Researcher: The target is a bacterial DUF433 domain-containing protein, or possibly one domain of it. The site is mostly helical, with hydrophobic patches and charged residues among them.

The target sequence is: MQFARITTNPQKMGGVPCIRSLRIPVTTVFGMFADGMRDQEILQALPDLEAEDIQEVLQYVATTLRVNSEAQGLKEVVQQTVKETMNNVLKKEKITFLNL

The starting design, an 80-residue minibinder with three helices, is: SKKEKRQMNKIYDALDEIVDDIVEILEEEGDDEDKQIAKALREQFDEVEKEGKKKDDKKTRKLFKQFIKILQPLLDVLFQ

Folding the sequences together gives this model.
């Protein structure tokens, strides 16, 4: 799938995926979500962004995961990362989980 | 506003796709523990989405933040 709002340029930020012509990496937007920001707060903090940029970032992540699903390194990272973080959530948030 | 609510719903829809992809990875080639983690992840996201669509308060933001932190390390691997 082609993502018109995601660009990679080796001369810009070491070639990491960025949003359009901005110097804003995809991971910056995801990091703002991880800090607890809602999409409207992200748009206020980075006024050059558009709501569609945020949507396309998440779609880009989903597609990247699907395309790389057979890569052994990715499977190991998914297993380790999700397991570690879910165990922390089980201990702190009283969210119902299956027995592991 | 109505526009803001529609935008947030689209964010949850996109996150749902990400969760589906992670669950598929864990279920397709994972062991029994990985499959149980996949089910727990799906259940956690469904609760985060359900509560976050009801109201925006300290508790629902904490649930959202905690869930997104599960995904953040995967991005470091994908985009290096």

Modeller: All the structures and binding outcomes here are computed, not measured. Substitutions are always in the binder, and each candidate is compared with the baseline, the best design so far.

Researcher: Binder L15 in helix 1 rests on target L58, and K69 in helix 3 on target A34. Tell me if L15Q with K69R compromises binding.

Modeller: Yes, predicted binding is badly compromised. R69 adds a hydrogen bond to the backbone of target A34. Q15 still meets target L58, but binder I11 loses it. A polar amide may suit that hydrophobic patch poorly, though this pair doesn't isolate it.

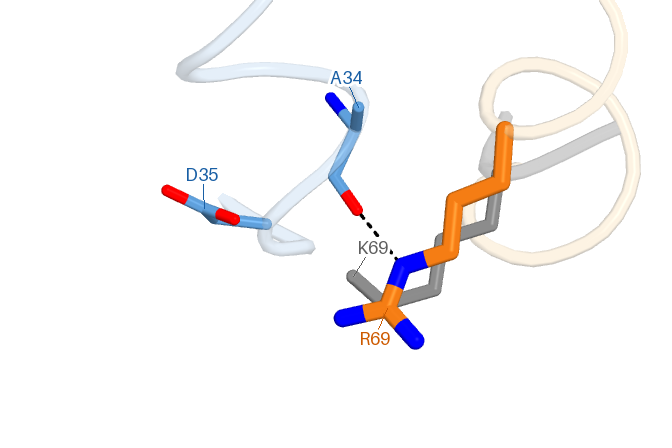
K69R beside target A34 and D35, with the old side chain gray, the new one orange and target residues blue. The close-ups each come from a single predicted structure, whose polar contacts are dashed; the discussion ignores those that don't recur across predictions.

Researcher: K10 lies against target Q55, and P73 against target T81. Is K10N with P73D likely to make the binder stickier?

Modeller: No, likely less sticky. Both contacts survive, but binder I70 loses target M86. Placing a charge against the target's helix may be costly, although N10 could share the blame.

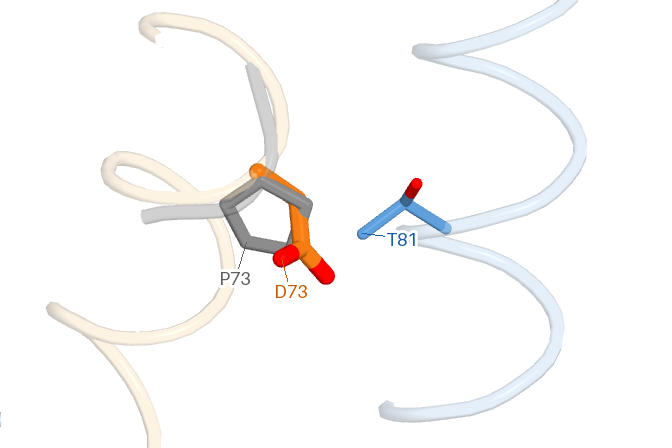
P73D beside target T81.

Researcher: I22 touches target V82, while Q72 only grazes target F30, G31 and A34. If I22W and Q72N were made, would binding suffer?

Modeller: Yes, it is predicted to suffer greatly. N72 stays marginal. W22 reaches target V78 as well as V82, but binder I18 and D21 lose contacts, so the bulky ring may displace helix 1.

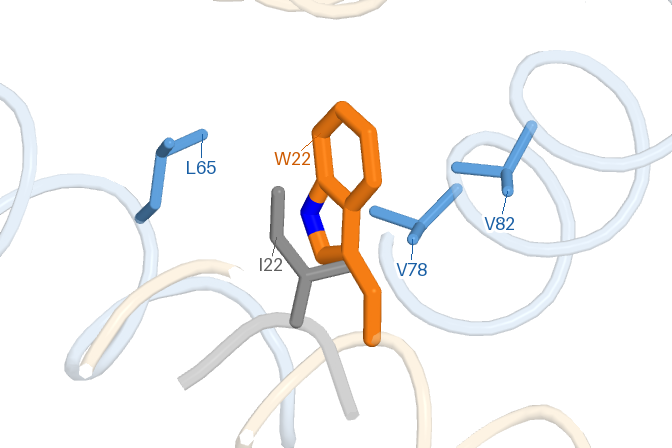
I22W with target L65, V78 and V82.

Researcher: F64 in helix 3 sits against target F33. Is binding worse or better with F64L?

Modeller: Much worse, in the prediction. L64 makes no stable contact with the target. Leucine is still hydrophobic, but apparently lacks the reach and flat face needed to meet that aromatic ring.

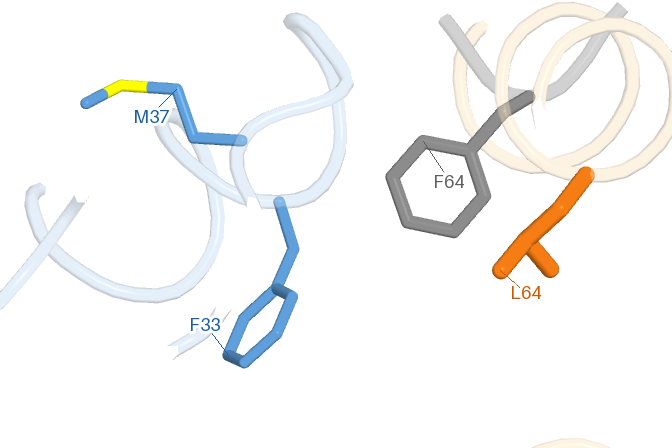
F64L with target F33 and M37.

Researcher: K65 lies along target D35 and G36. Does K65R impair binding?

Modeller: No, predicted binding is about the same. R65 touches the same two residues, suggesting that either long, positive side chain fits there. Without a gain, the baseline keeps lysine.

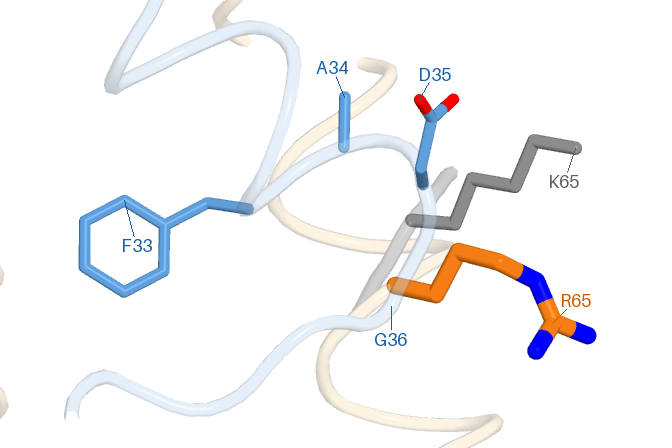
K65R with target F33, A34, D35 and G36.

Researcher: I37 in helix 2 contacts target K83, and L71 in helix 3 contacts target F30. Tell me if I37V with L71D compromises binding.

Modeller: Yes, severely, by prediction. The binder finds no reliable placement, so new contacts can't be read. A carboxylate beside a hydrophobic ring seems more disruptive than trimming one carbon from isoleucine, but that is inference.

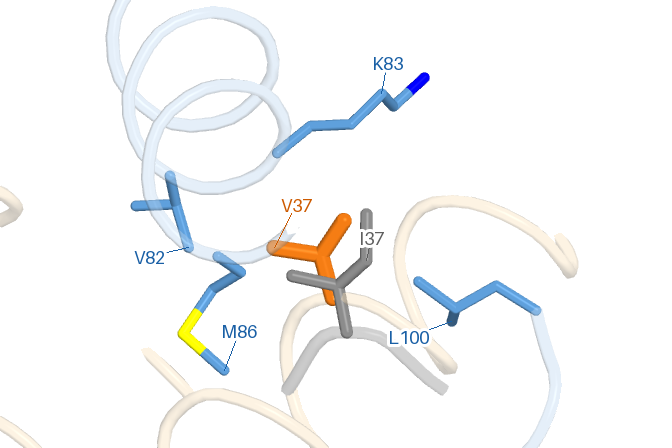
I37V, laid onto the earlier design's pose, with target V82, K83, M86 and L100.

Researcher: E4, near the binder's N-terminus, touches target Q40, and K69 touches target A34. Is E4S with K69R likely to make it stickier?

Modeller: Yes, likely stickier, and this becomes the baseline. S4 only brushes target Q40, while R69 again hydrogen-bonds to the backbone of target A34. Binder I70 also gains a backbone hydrogen bond to target T85. Arginine's extra donors may help, but credit belongs to the pair. Since R69 is tolerated here, L15Q looks responsible for the earlier loss.

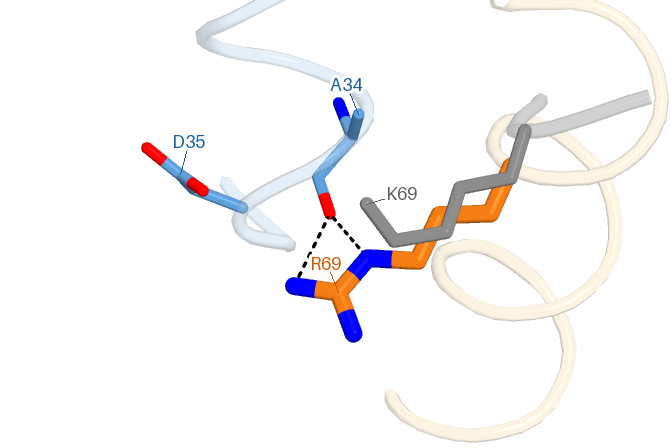
K69R beside target A34 and D35.

Researcher: E33 forms a salt bridge with target K83, and G52 scarcely reaches target R38. If E33T and G52A were made, would binding suffer?

Modeller: No, it is expected to hold steady, so the baseline stays. T33 gives up the salt bridge and A52 has no lasting contact. That ion pair may be worth little, or new hydrogen bonds from binder Q7 and E28 may compensate.

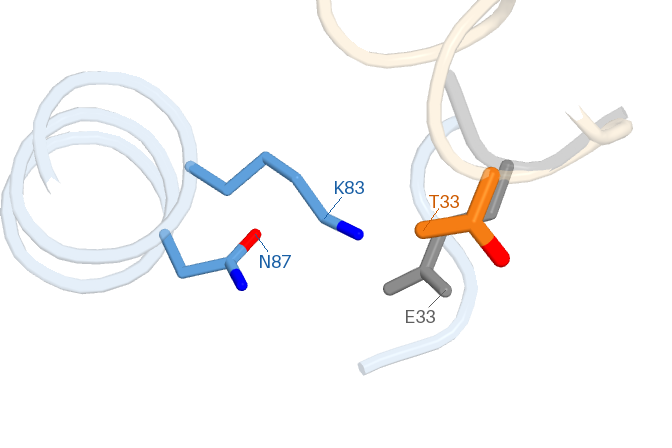
E33T with target K83 and N87.

Researcher: F64 meets target F33, and Q72 skims target G31 and A34. Is binding worse or better with F64Y and Q72M?

Modeller: Far worse, as modelled. Y64 adds target G36 and R38, and M72 settles against target F30, G31 and A34, yet binder I70 loses its backbone hydrogen bond. Extra contacts need not mean a better fit: the hydroxyl or the methionine may shift helix 3.

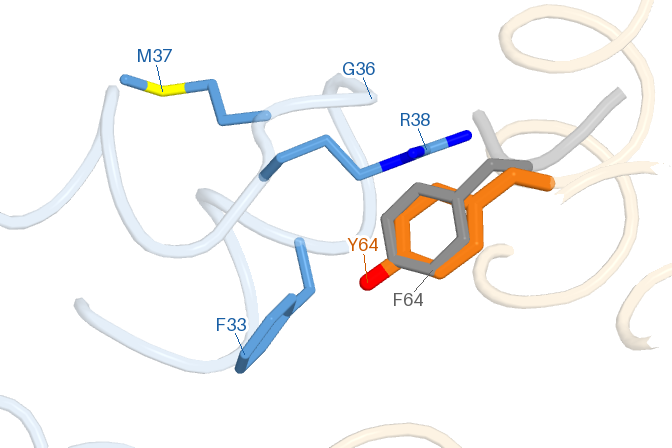
F64Y with target F33, G36, M37 and R38.

Researcher: K10 now only grazes target Q55, while I25 nestles among target S69, L74, K75 and V78. Does K10L with I25A impair binding?

Modeller: Yes, predicted binding is impaired. L10 makes firmer contact with target Q55, but A25 hardly reaches target K75 and V78. Alanine probably leaves that pocket underfilled.

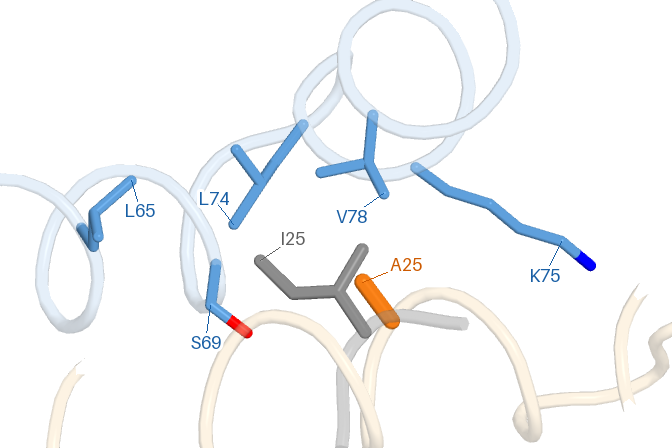
I25A with target L65, S69, L74, K75 and V78.

Researcher: Tell me if F64Y with D76N compromises binding. F64 rests on target F33, and D76 just brushes target T27.

Modeller: Yes, the predicted loss is large, and no trustworthy pose emerges. Both tyrosine candidates fare badly, as does leucine, which suggests that position 64 needs a ring without a hydroxyl. Tyrosine is never tested alone, however.

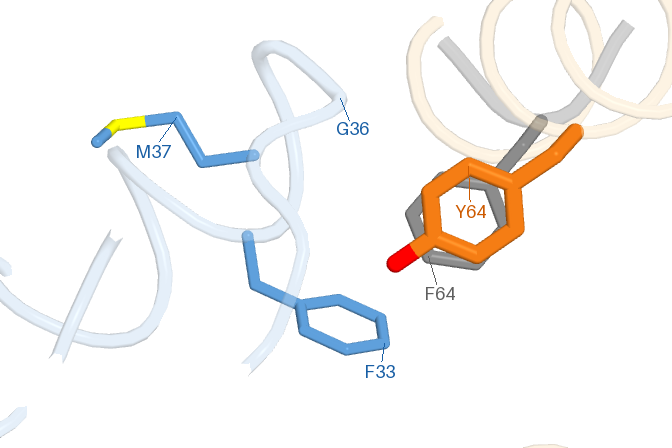
F64Y with target F33, G36 and M37.

Researcher: E17 lightly touches target Q59, A62 and R66. I70 contacts target M86 and V89, besides its backbone bond to target T85. Is E17W with I70M likely to make the binder stickier?

Modeller: No, likely far less sticky. W17 only grazes target A62, and M70 touches target T85 and M86 without the hydrogen bond. A largely unengaged tryptophan or a more flexible side chain at 70 could be the cause.

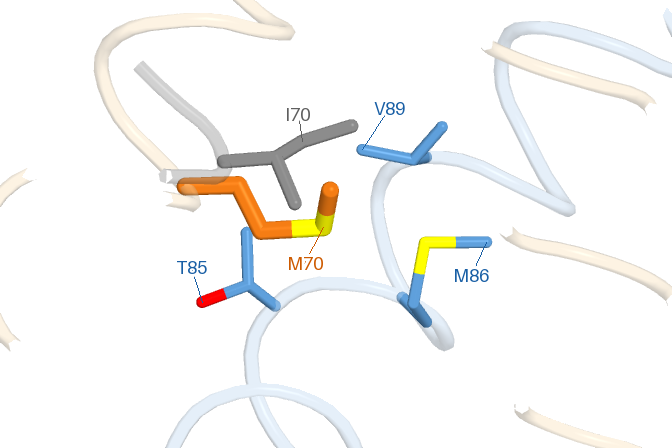
I70M with target T85, M86 and V89.

Researcher: K65 touches target D35 and G36, and P73 now lies on target T85. If K65M and P73L were made, would binding suffer?

Modeller: Yes, heavily, the prediction says. M65 adds target A34, L73 moves to target T81, and binder I70 loses its backbone bond. Losing the positive charge near target D35 may matter. So may proline's compact shape, since both candidates replacing it fall behind.

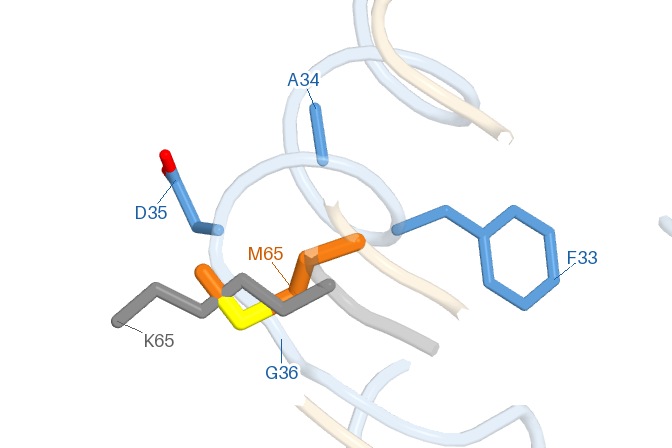
K65M with target F33, A34, D35 and G36.

Researcher: Q44 in helix 2 has only a glancing contact with target M86, while I70 engages target T85, M86 and V89. Is binding worse or better with Q44F and I70V?

Modeller: Better, as predicted, and both carry forward. F44 covers target M86, V89 and F97, while V70 keeps the backbone bond and lies against target T85 and M86. The ring plausibly buries a hydrophobic patch, with the smaller valine making room, though neither is tested alone.

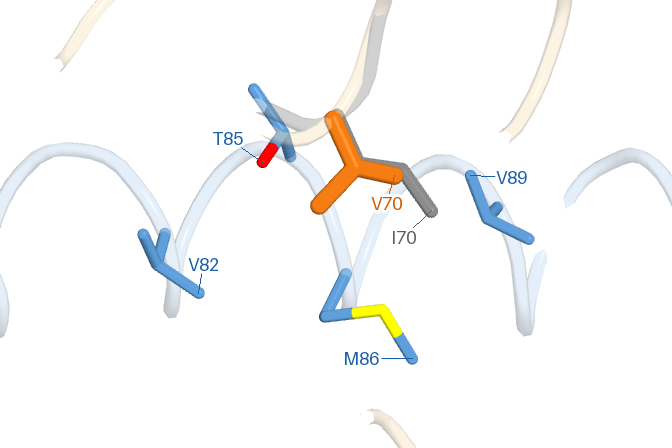
I70V with target V82, T85, M86 and V89.

Researcher: D21 in helix 1 lies against target L65 and R66. Does D21T impair binding?

Modeller: No, it improves predicted binding and joins the baseline. T21 keeps both contacts, and binder L63 gains target F97, although binder E17 loses a salt bridge to target R66. An uncharged side chain with a methyl group probably suits the neighboring leucine better than a carboxylate does.

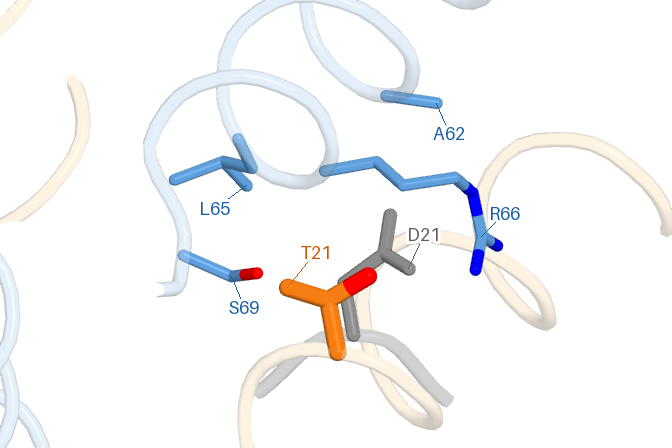
D21T with target A62, L65, R66 and S69.

Researcher: E17 now hydrogen-bonds to target Q59, and binder L74 sits among target V77, V78 and V82. Tell me if E17Q with L74H compromises binding.

Modeller: Yes, computed binding drops sharply. Q17 loses the hydrogen bond, and H74 keeps only target V77. A polar ring is probably a poor match for a cluster of valines, though either substitution could contribute.

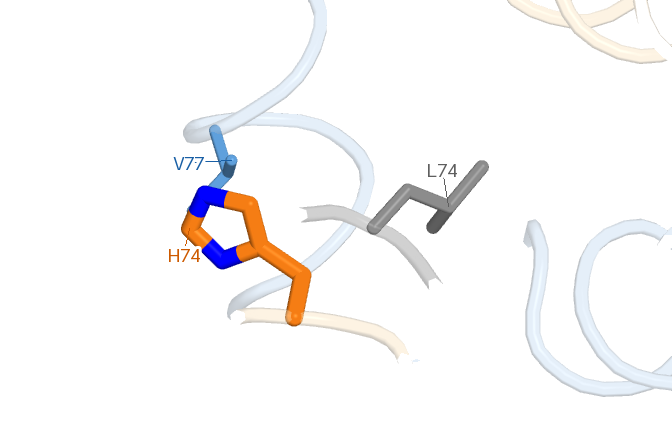
L74H beside target V77, with the old binder laid onto the new pose.

Researcher: K65 touches target D35 and G36, and F79, near the C-terminus, touches target P17, Y60, V61 and T64. Is K65R with F79D likely to make the binder stickier?

Modeller: No, likely much less sticky. R65 keeps its contacts and adds target A34, while D79 merely skims target V16 and P17. K65R alone is neutral in the starting design, so the probable cause is swapping a pocket-filling ring for a small, charged group.

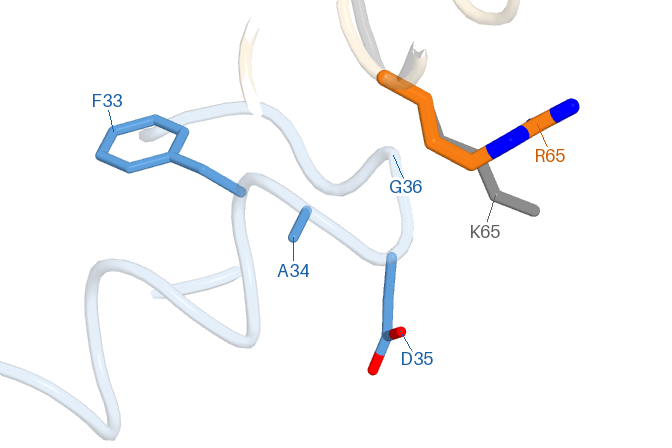
K65R with target F33, A34, D35 and G36.

Researcher: Which design comes out best overall?

Modeller: The one carrying E4S, D21T, Q44F, K69R and I70V. It is predicted to bind far better than the starting design, with a confidently modelled interface.

Its sequence is: SKKSKRQMNKIYDALDEIVDTIVEILEEEGDDEDKQIAKALREFFDEVEKEGKKKDDKKTRKLFKQFIRVLQPLLDVLFQ

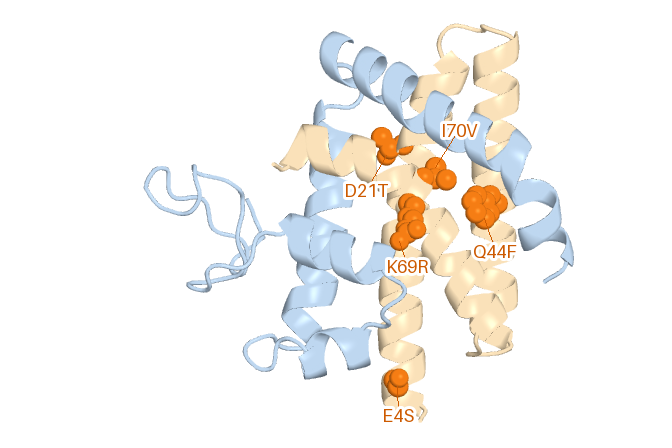
The whole final complex, with the target pale blue, the binder pale orange and side chains that differ from the start as orange spheres.

Researcher: What does this target want from a binder?

Modeller: The predictions favor well-fitted hydrophobic side chains, especially along helix 3: phenylalanine at 64 against target F33, leucine at 74 among the target's valines, and phenylalanine at 79 by target Y60 and V61. On helix 1, they favor isoleucine at 22 and 25 and uncharged threonine at 21. F44 together with V70 suits the patch around target M86.

Among polar contacts, the favored designs keep hydrogen bonds from R69 to the backbone of target A34 and from the backbone at 70 to target T85. Lysine or arginine serves at 65, and the salt bridge from position 33 looks dispensable.

The predictions argue against polar or charged groups at 15, 71, 74 and 79, extra bulk at 22, alanine at 25, and replacing F64 or P73. Apart from F64L, those warnings rest on paired substitutions, so each remains an inference.